Client: The target is 8-oxo-dGTP diphosphatase from an Acetobacteraceae bacterium: MTSILLVSAALLINKNNQIIITQRPQGKPLAGLWEFPGGKVETGETPEEALQRELKEELNINALVKEMEPLSFASFTYPKFHLLMPLFVIRRWTGDLTPKENQALKAISLSELKNFDMPPADIPLIPLIESFLQNEIL

My starting antibody Fv, numbered sequentially along each chain, is: VH: EVKLVESGGGLVKPGGSLKLSCTASGITFSHRSLSWVRQIPEKRLEWVASITDTLGIYYPDSVKGRFTISRDNVRNILYLQMSSLRSEDTALYYCARGYNLDYWGQGTLVTVSS VL: DIVMTQAAFSNPVTLGTSASISCRSTKSVPYTRRAAGFYWYLQKPGQSPQLLIYQVIHLASGVPDRFSSSGSGTDFTLRISRVEAEDVGVYYCAQSMDFRYTFGGGTKLEIK

A model of the two together, with the target as the first chain:
């Protein structure tokens, strides 16, 4: 029986239209992969509440649930669990974006996103992000 | 068109040194990890070094202290400095790009023989 | 230390039929919430290895859907439906952790 693992992830877009990604730090499994910020949804949380908590813990920012726009989700069956990972667009937050877990942090353009080593779950989101941002601009 | 091309292989005596290079065209190495993998003729693949885009460096015990991986992202070149070479280092050396090793070169042959 | 074990030869197959290739690891393959460090590579005669499948189940770009992979923990299987002559070669499983890779010994696919 495969359990569902629910992970919330953020497409943080700053005022320069750059996307925030973080790199898994040394000492963790698969260290060095770049990923959209976020984390596991714990018992008693909505995906948005979990993302708010994770962004404060990892990046020192406060993002209000009302500022989170759902974009799409990743859904994959892995050997030990089924991943369900909603991706939320966030354009506004308070606090200074500061890595708090020794992770590397980059603000990058959309066109650069394909050049990073990312987890297989994050990779399929890239064309969806591209489509979303193209429609906003046009 | 993506191409990875290794060079710098050759015949060397035990205890000797070689420096391998891998160049890329059609893609950039920036933001990607890079690896060296060797293949003993007609035998298994063996990973020998990796370097991340943030300069994390990894070696197996079999080459640690003897091999040094480095990269030049401006010129799009990956290097492997090999020293204190042994006969068991004889192999075809491939460079490979990314965490998934999604592109491989054709390999450069290193022969360590007296 | 994790060891990846494969039989050196598949059972010979007739063109157009299916084939299976097994891989067993001595320890569970590493994973995060978003990735599993398990791969299949194909080395065709006279060529470099090429990525076939990543993260256990995902086909690499350009790989036909007659290839599939399944498995969990320590036991993994690559399946090829409707084997074609171009599928001849050696199939390697691999695991990775922190950019450290371990390859299986390879399984040669043979056609009757």
């Amino acid at each position: 029986m495969t359990s569902i693992l629910l992970v919330s992830a953020a497409l943080l877009i700053n005022k320069n239209n750059q996307i925030i990604i973080t790199q898994r730090p040394q000492g963790k499994p698969l260290a060095g992969l770049w990923e959209f910020p976020g984390g596991k949804v714990e018992t008693g949380e909505t995906p948005e509440e979990a993302l708010q908590r994770e962004l404060k813990e990892e990046l020192n920012i406060n993002a209000l649930v009302k500022e989170m726009e759902p974009l799409s989700f990743a859904s994959f069956t892995y050997p030990k669990f089924h991943l369900l990972m909603p991706l939320f667009v966030i354009r506004r937050w308070t606090g200074d974006l500061t890595p708090k877990e020794n992770q590397a942090l980059k603000a990058i353009s959309l066109s650069e996103l394909k050049n990073f080593d990312m987890p297989p779950a994050d990779i399929p989101l890239i064309p969806l992000i591209e489509s979303f941002l193209q429609n906003e601009i046009l | 068109e993506v191409k990875l091309v290794e060079s710098g292989g050759g015949l060397v005596k035990p205890g000797g040194s070689l420096k391998l290079s891998c160049t890329a065209s059609g893609i950039t190495f920036s933001h990607r990890s890079l690896s060296w993998v060797r293949q003993i003729p007609e035998k298994r693949l063996e990973w020998v070094a990796s370097i991340t885009d943030t300069l994390g460096i990894y070696y197996p015990d079999s080459v640690k202290g003897r091999f040094t991986i480095s990269r030049d992202n401006v010129r799009n070149i990956l290097y492997l400095q090999m020293s204190s070479l042994r006969s068991e280092d004889t192999a075809l050396y491939y460079c490979a790009r990314g965490y998934n090793l999604d592109y491989w070169g054709q390999g450069t042959l290193v022969t360590v023989s007296s | 230390d994790i060891v990846m074990t494969q039989a050196a030869f598949s059972n010979p197959v007739t063109l157009g039929t299916s084939a299976s290739i097994s891989c067993r690891s001595t320890k569970s393959v590493p994973y995060t919430r978003r990735a599993a460090g398990f791969y299949w590579y194909l080395q065709k005669p006279g060529q470099s290895p090429q990525l076939l499948i990543y993260q256990v189940i995902h086909l690499a770009s350009g790989v036909p859907d007659r290839f599939s992979s399944s498995g969990s923990g320590t036991d993994f299987t690559l399946r090829i439906s409707r084997v074609e002559a171009e599928d001849v070669g050696v199939y390697y499983c691999a695991q990775s952790m922190d950019f450290r890779y371990t390859f299986g010994g390879g399984t040669k696919l043979e056609i009757k």

Where does it sit?

Consultant: VH meets the target around Q23, Q26, W34 and K114 to D117. VL reaches the P29 to G32 loop, strand residues L5, V7 and K40, and the stretches F76 to F81 and P119 to D122. All structures and binding effects here are computed, not measured. Each design is compared with the parent, the best so far.

Client: VH D53 hydrogen-bonds to target Q23 and W34. How should D53Y rank?

Consultant: Far below the parent in predicted binding. No reliable pose emerges, so I can only infer that a bulky ring cannot replace the compact hydrogen-bond acceptor.

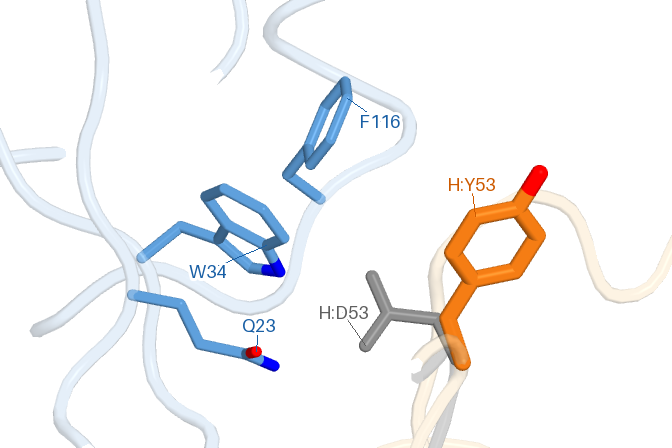
VH D53Y near target Q23, W34 and F116, with the old side chain gray, the new one orange and target residues blue. These views use one predicted model apiece and draw its polar contacts as dashes; the text counts only contacts that most of the models share.

Client: VH H31 rests against target N115 and F116. Would binding suffer with H31V?

Consultant: Yes, it is predicted to suffer. The pose is uncertain, but a short, branched valine may cover those residues less well than a flat ring.

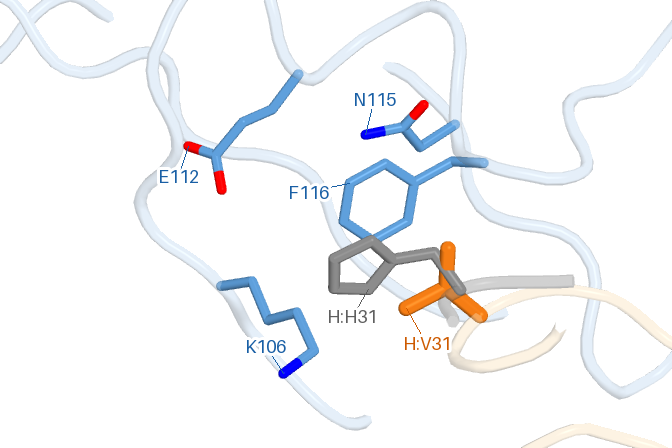
VH H31V near target K106, E112, N115 and F116.

Client: VL T32 touches target R24, P29 and L30. What would you expect from T32F?

Consultant: Expect roughly unchanged binding. Phenylalanine keeps R24 and P29 but loses L30, so the extra bulk seems to buy nothing.

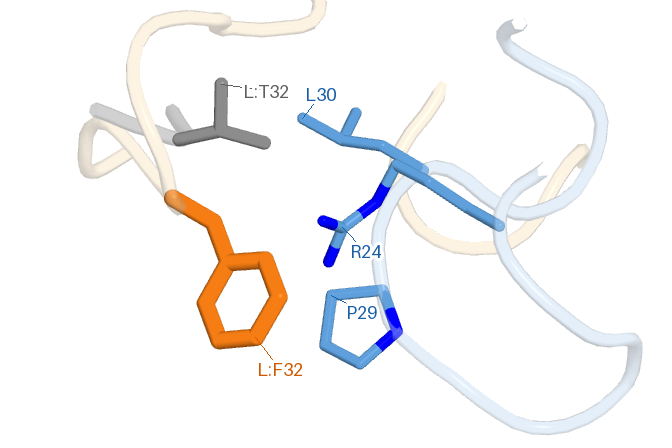
VL T32F beside target R24, P29 and L30.

Client: VH S33 hydrogen-bonds to target D117 through both backbone and side chain. Does S33N hold on as well?

Consultant: Yes, just as well in the model. Asparagine makes both bonds too, which probably explains the tie.

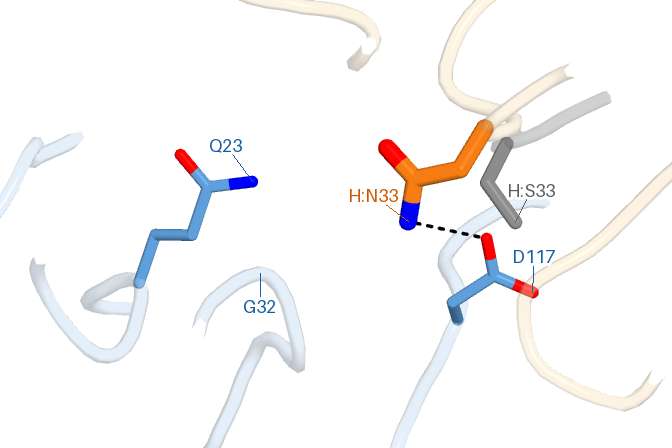
VH S33N near target Q23, G32 and D117.

Client: VH Y58 hydrogen-bonds to target Q26, and VL R33 lies against L5, V7 and K40. True or false: Y58R with R33E outperforms the parent.

Consultant: True, by a large predicted margin, and this becomes the parent. VH R58 keeps the Q26 bond, while VL E33 keeps the packing and adds a salt bridge to K40. Replacing a positive charge with a negative one beside lysine plausibly helps, though neither substitution can be credited alone.

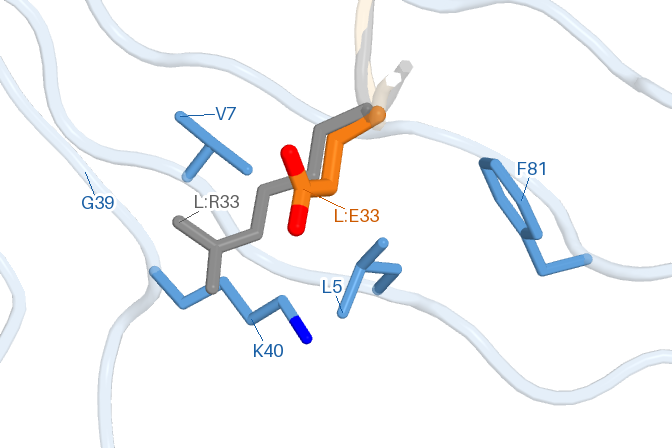
VL R33E among target L5, V7, G39, K40 and F81.

Client: VH Y99 contacts target L30, L33 and D117, and VL E33 has that salt bridge. Would Y99T with E33T be preferred?

Consultant: No, the parent is predicted to bind far better. VH T99 gains a hydrogen bond to D117 but loses L30, and VL T33 keeps its packing without the bridge. Either loss could be responsible.

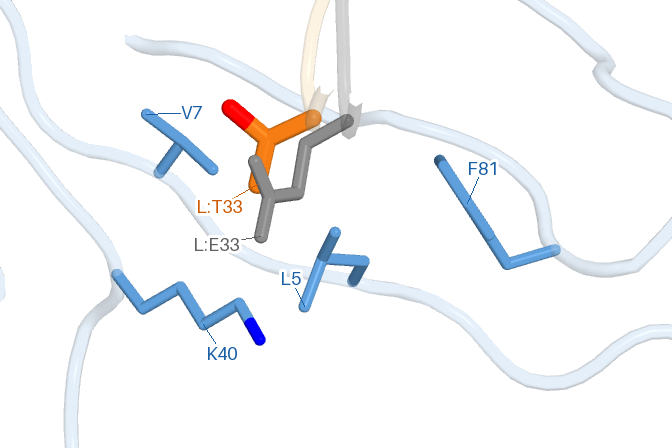
VL E33T near target L5, V7, K40 and F81.

Client: VH R32 bonds to the backbone of target K114 and N115, touches F116 and pairs with D117, which VH G98 only grazes. Where does R32T with G98D rank?

Consultant: Far below the parent, as computed. T32 makes no lasting contact, D98 hardly reaches D117, and VH S33 loses its backbone bond there. Trading a positive charge for a negative one near aspartate looks unfavorable, but this design cannot separate the two effects.

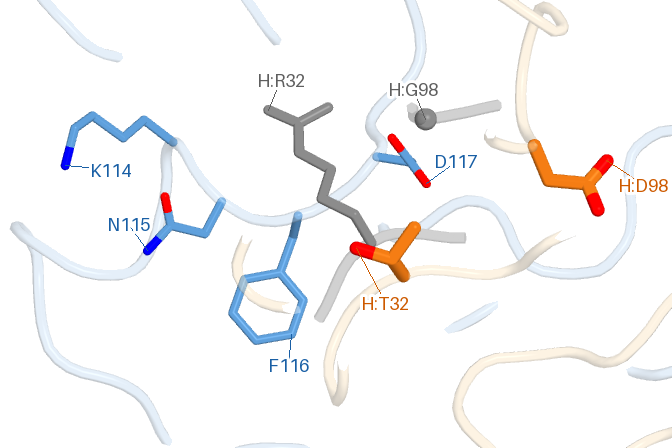
VH R32T and G98D near target K114, N115, F116 and D117.

Client: Back to VL T32, against target R24, P29 and L30. Would T32S hurt binding?

Consultant: No, predicted binding holds steady. Serine only brushes R24, L30 and F81. With phenylalanine also tolerated, this packing probably contributes little.

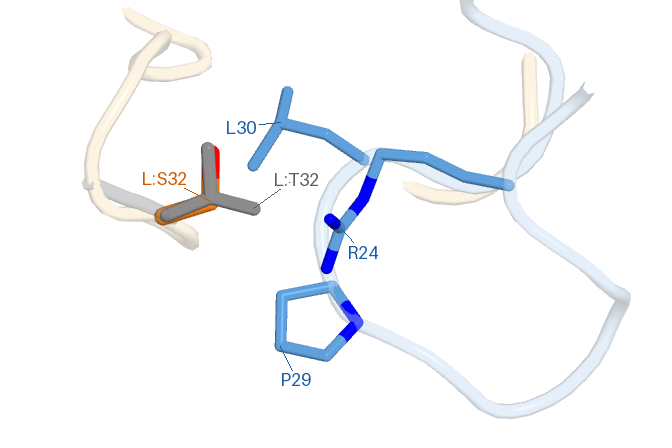
VL T32S beside target R24, P29 and L30.

Client: In the parent, VL Q55 sits against target P120. What should I expect from Q55L?

Consultant: Expect weaker binding, likely. Leucine still touches P120, so the contacts do not explain the drop.

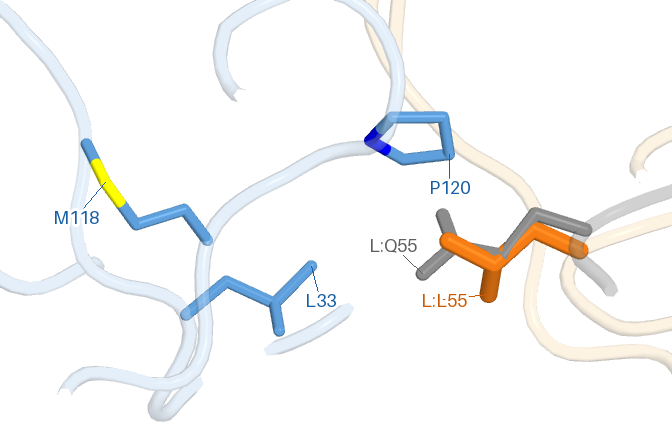
VL Q55L near target L33, M118 and P120.

Client: Does VH G98D alone, at the glycine grazing target D117, hold on as well as the parent?

Consultant: No, far less well in the model. The new aspartate presses against D117, suggesting charge repulsion and perhaps crowding. Since this alone causes a large drop, the cost of VH R32T remains unknown.

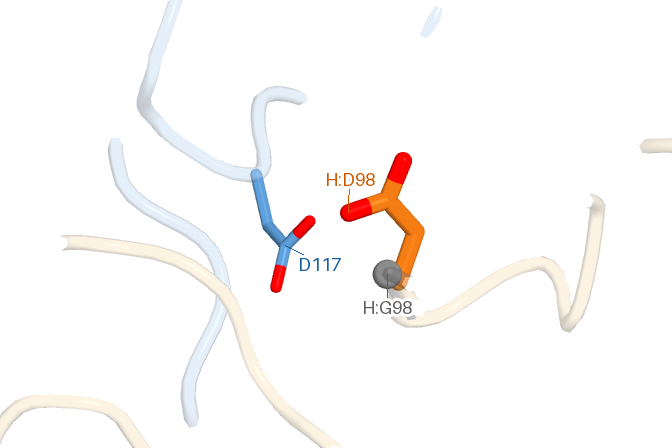
VH G98D beside target D117.

Client: Take that glycine again, plus VL T32 on target R24, P29 and L30. True or false: VH G98F with VL T32K beats the parent.

Consultant: False, it is predicted to fall far short. F98 scarcely meets A31 and D117, K32 only skims F81, and VH Y99 loses its backbone bond to D117. Limited room at VH 98 would fit both replacements there, though the lysine may share the blame.

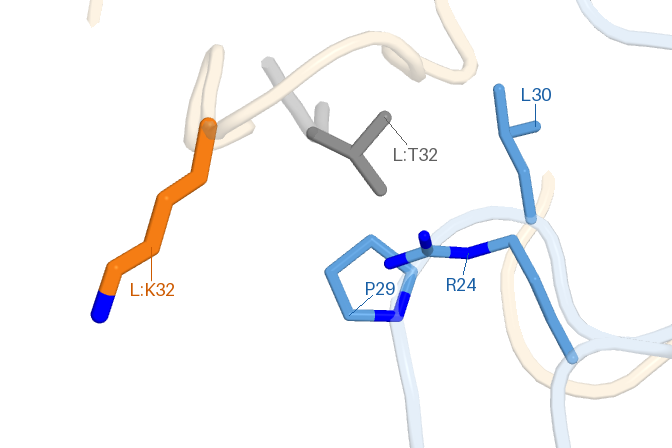
VL T32K near target R24, P29 and L30.

Client: VL A35 nestles against target P119 and P120. Would A35M be preferred?

Consultant: No, the predictions strongly favor the parent. Methionine leaves both prolines for L30, and VH T54 loses its bond to Q23. The longer side chain probably cannot fit where alanine does.

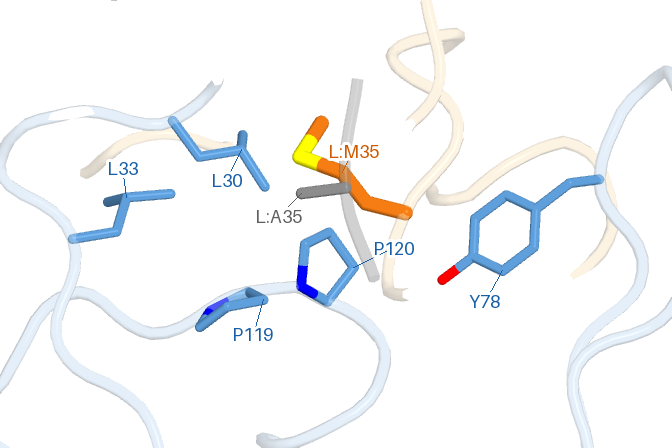
VL A35M among target L30, L33, Y78, P119 and P120.

Client: VH L55 leans on target Q23 and A31. How does L55K rank?

Consultant: Level with the parent in predicted binding. Lysine makes no persistent contact, which suggests the leucine's packing is dispensable.

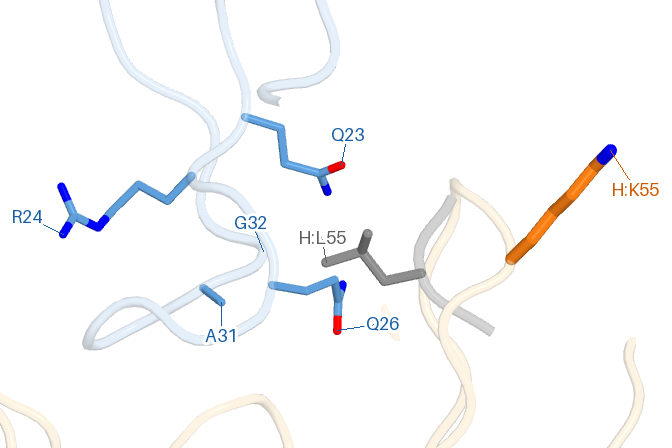
VH L55K near target Q23, R24, Q26, A31 and G32.

Client: VH S33 still has its two bonds to target D117. Would binding suffer with S33W?

Consultant: No, predicted binding improves, making this the parent. Tryptophan gives up the side-chain bond, keeps the backbone bond and lies against A31 and G32. Covering these small residues with a broad ring probably outweighs the loss, an advantage asparagine lacks.

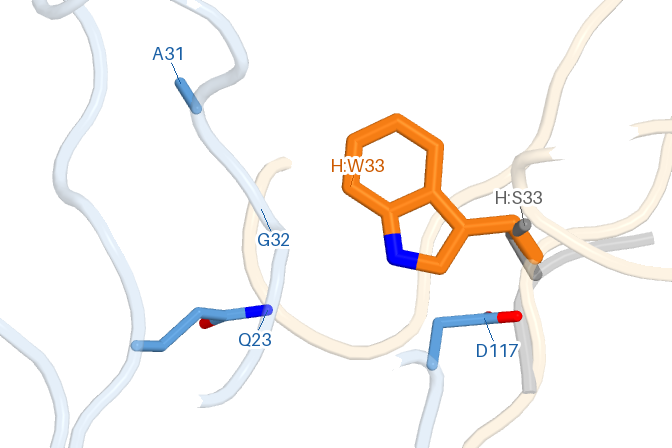
VH S33W near target Q23, A31, G32 and D117.

Client: VL S96 makes only marginal contact with target L30. What would you expect from S96V?

Consultant: Expect stronger binding, probably, so it is carried forward. Valine hardly touches L30 either, leaving the gain unexplained by contacts.

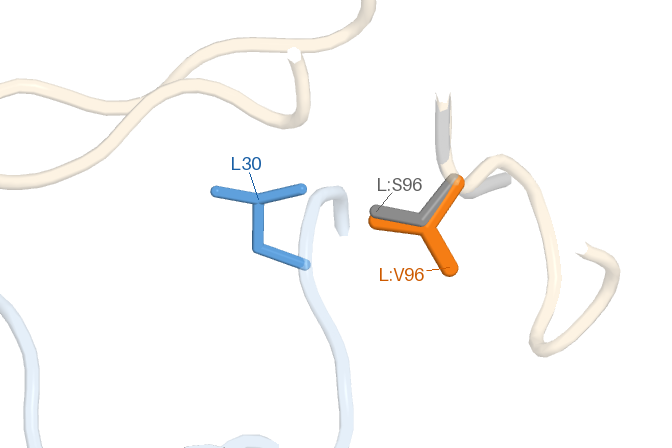
VL S96V near target L30.

Client: Which design is best overall?

Consultant: The one combining VH S33W and Y58R with VL R33E and S96V. Its predicted binding is far better than the start's, with a confidently modelled interface: VH: EVKLVESGGGLVKPGGSLKLSCTASGITFSHRWLSWVRQIPEKRLEWVASITDTLGIRYPDSVKGRFTISRDNVRNILYLQMSSLRSEDTALYYCARGYNLDYWGQGTLVTVSS VL: DIVMTQAAFSNPVTLGTSASISCRSTKSVPYTERAAGFYWYLQKPGQSPQLLIYQVIHLASGVPDRFSSSGSGTDFTLRISRVEAEDVGVYYCAQVMDFRYTFGGGTKLEIK

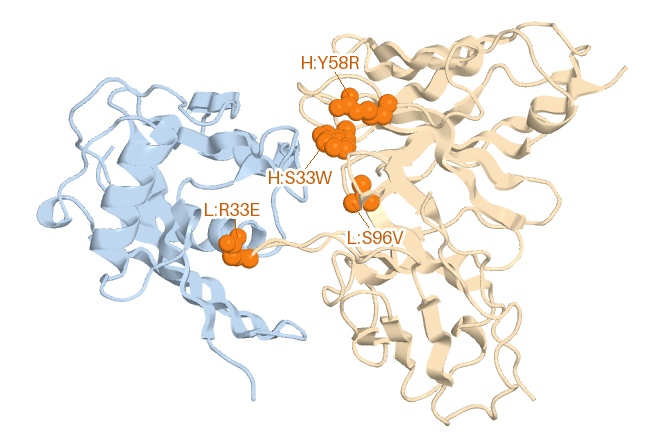
The final complex, with the target pale blue, the binder pale orange and side chains that differ from the start as orange spheres.

Client: So what does this target want from a binder?

Consultant: In VH, the predictions favor histidine at 31 against target N115 and F116, a broad ring at 33 over G32, and aspartate at 53 bonding to Q23 and W34. Target D117 takes backbone bonds from VH W33 and Y99 and a salt bridge from R32. In VL, they favor a small residue at 35 by P119, glutamine over leucine at 55, and valine over serine at 96.

An acid at VL 33 facing target K40, arginine at VH 58, and VH R32 and Y99 look worth keeping, though the evidence comes only from paired substitutions. VL R34 bridges to target D122 but is never varied. VL 32 and VH 55 appear more forgiving.

The predictions argue against tyrosine at VH 53, valine at VH 31, a long side chain at VL 35, and replacing VH G98, especially with an acid beside target D117.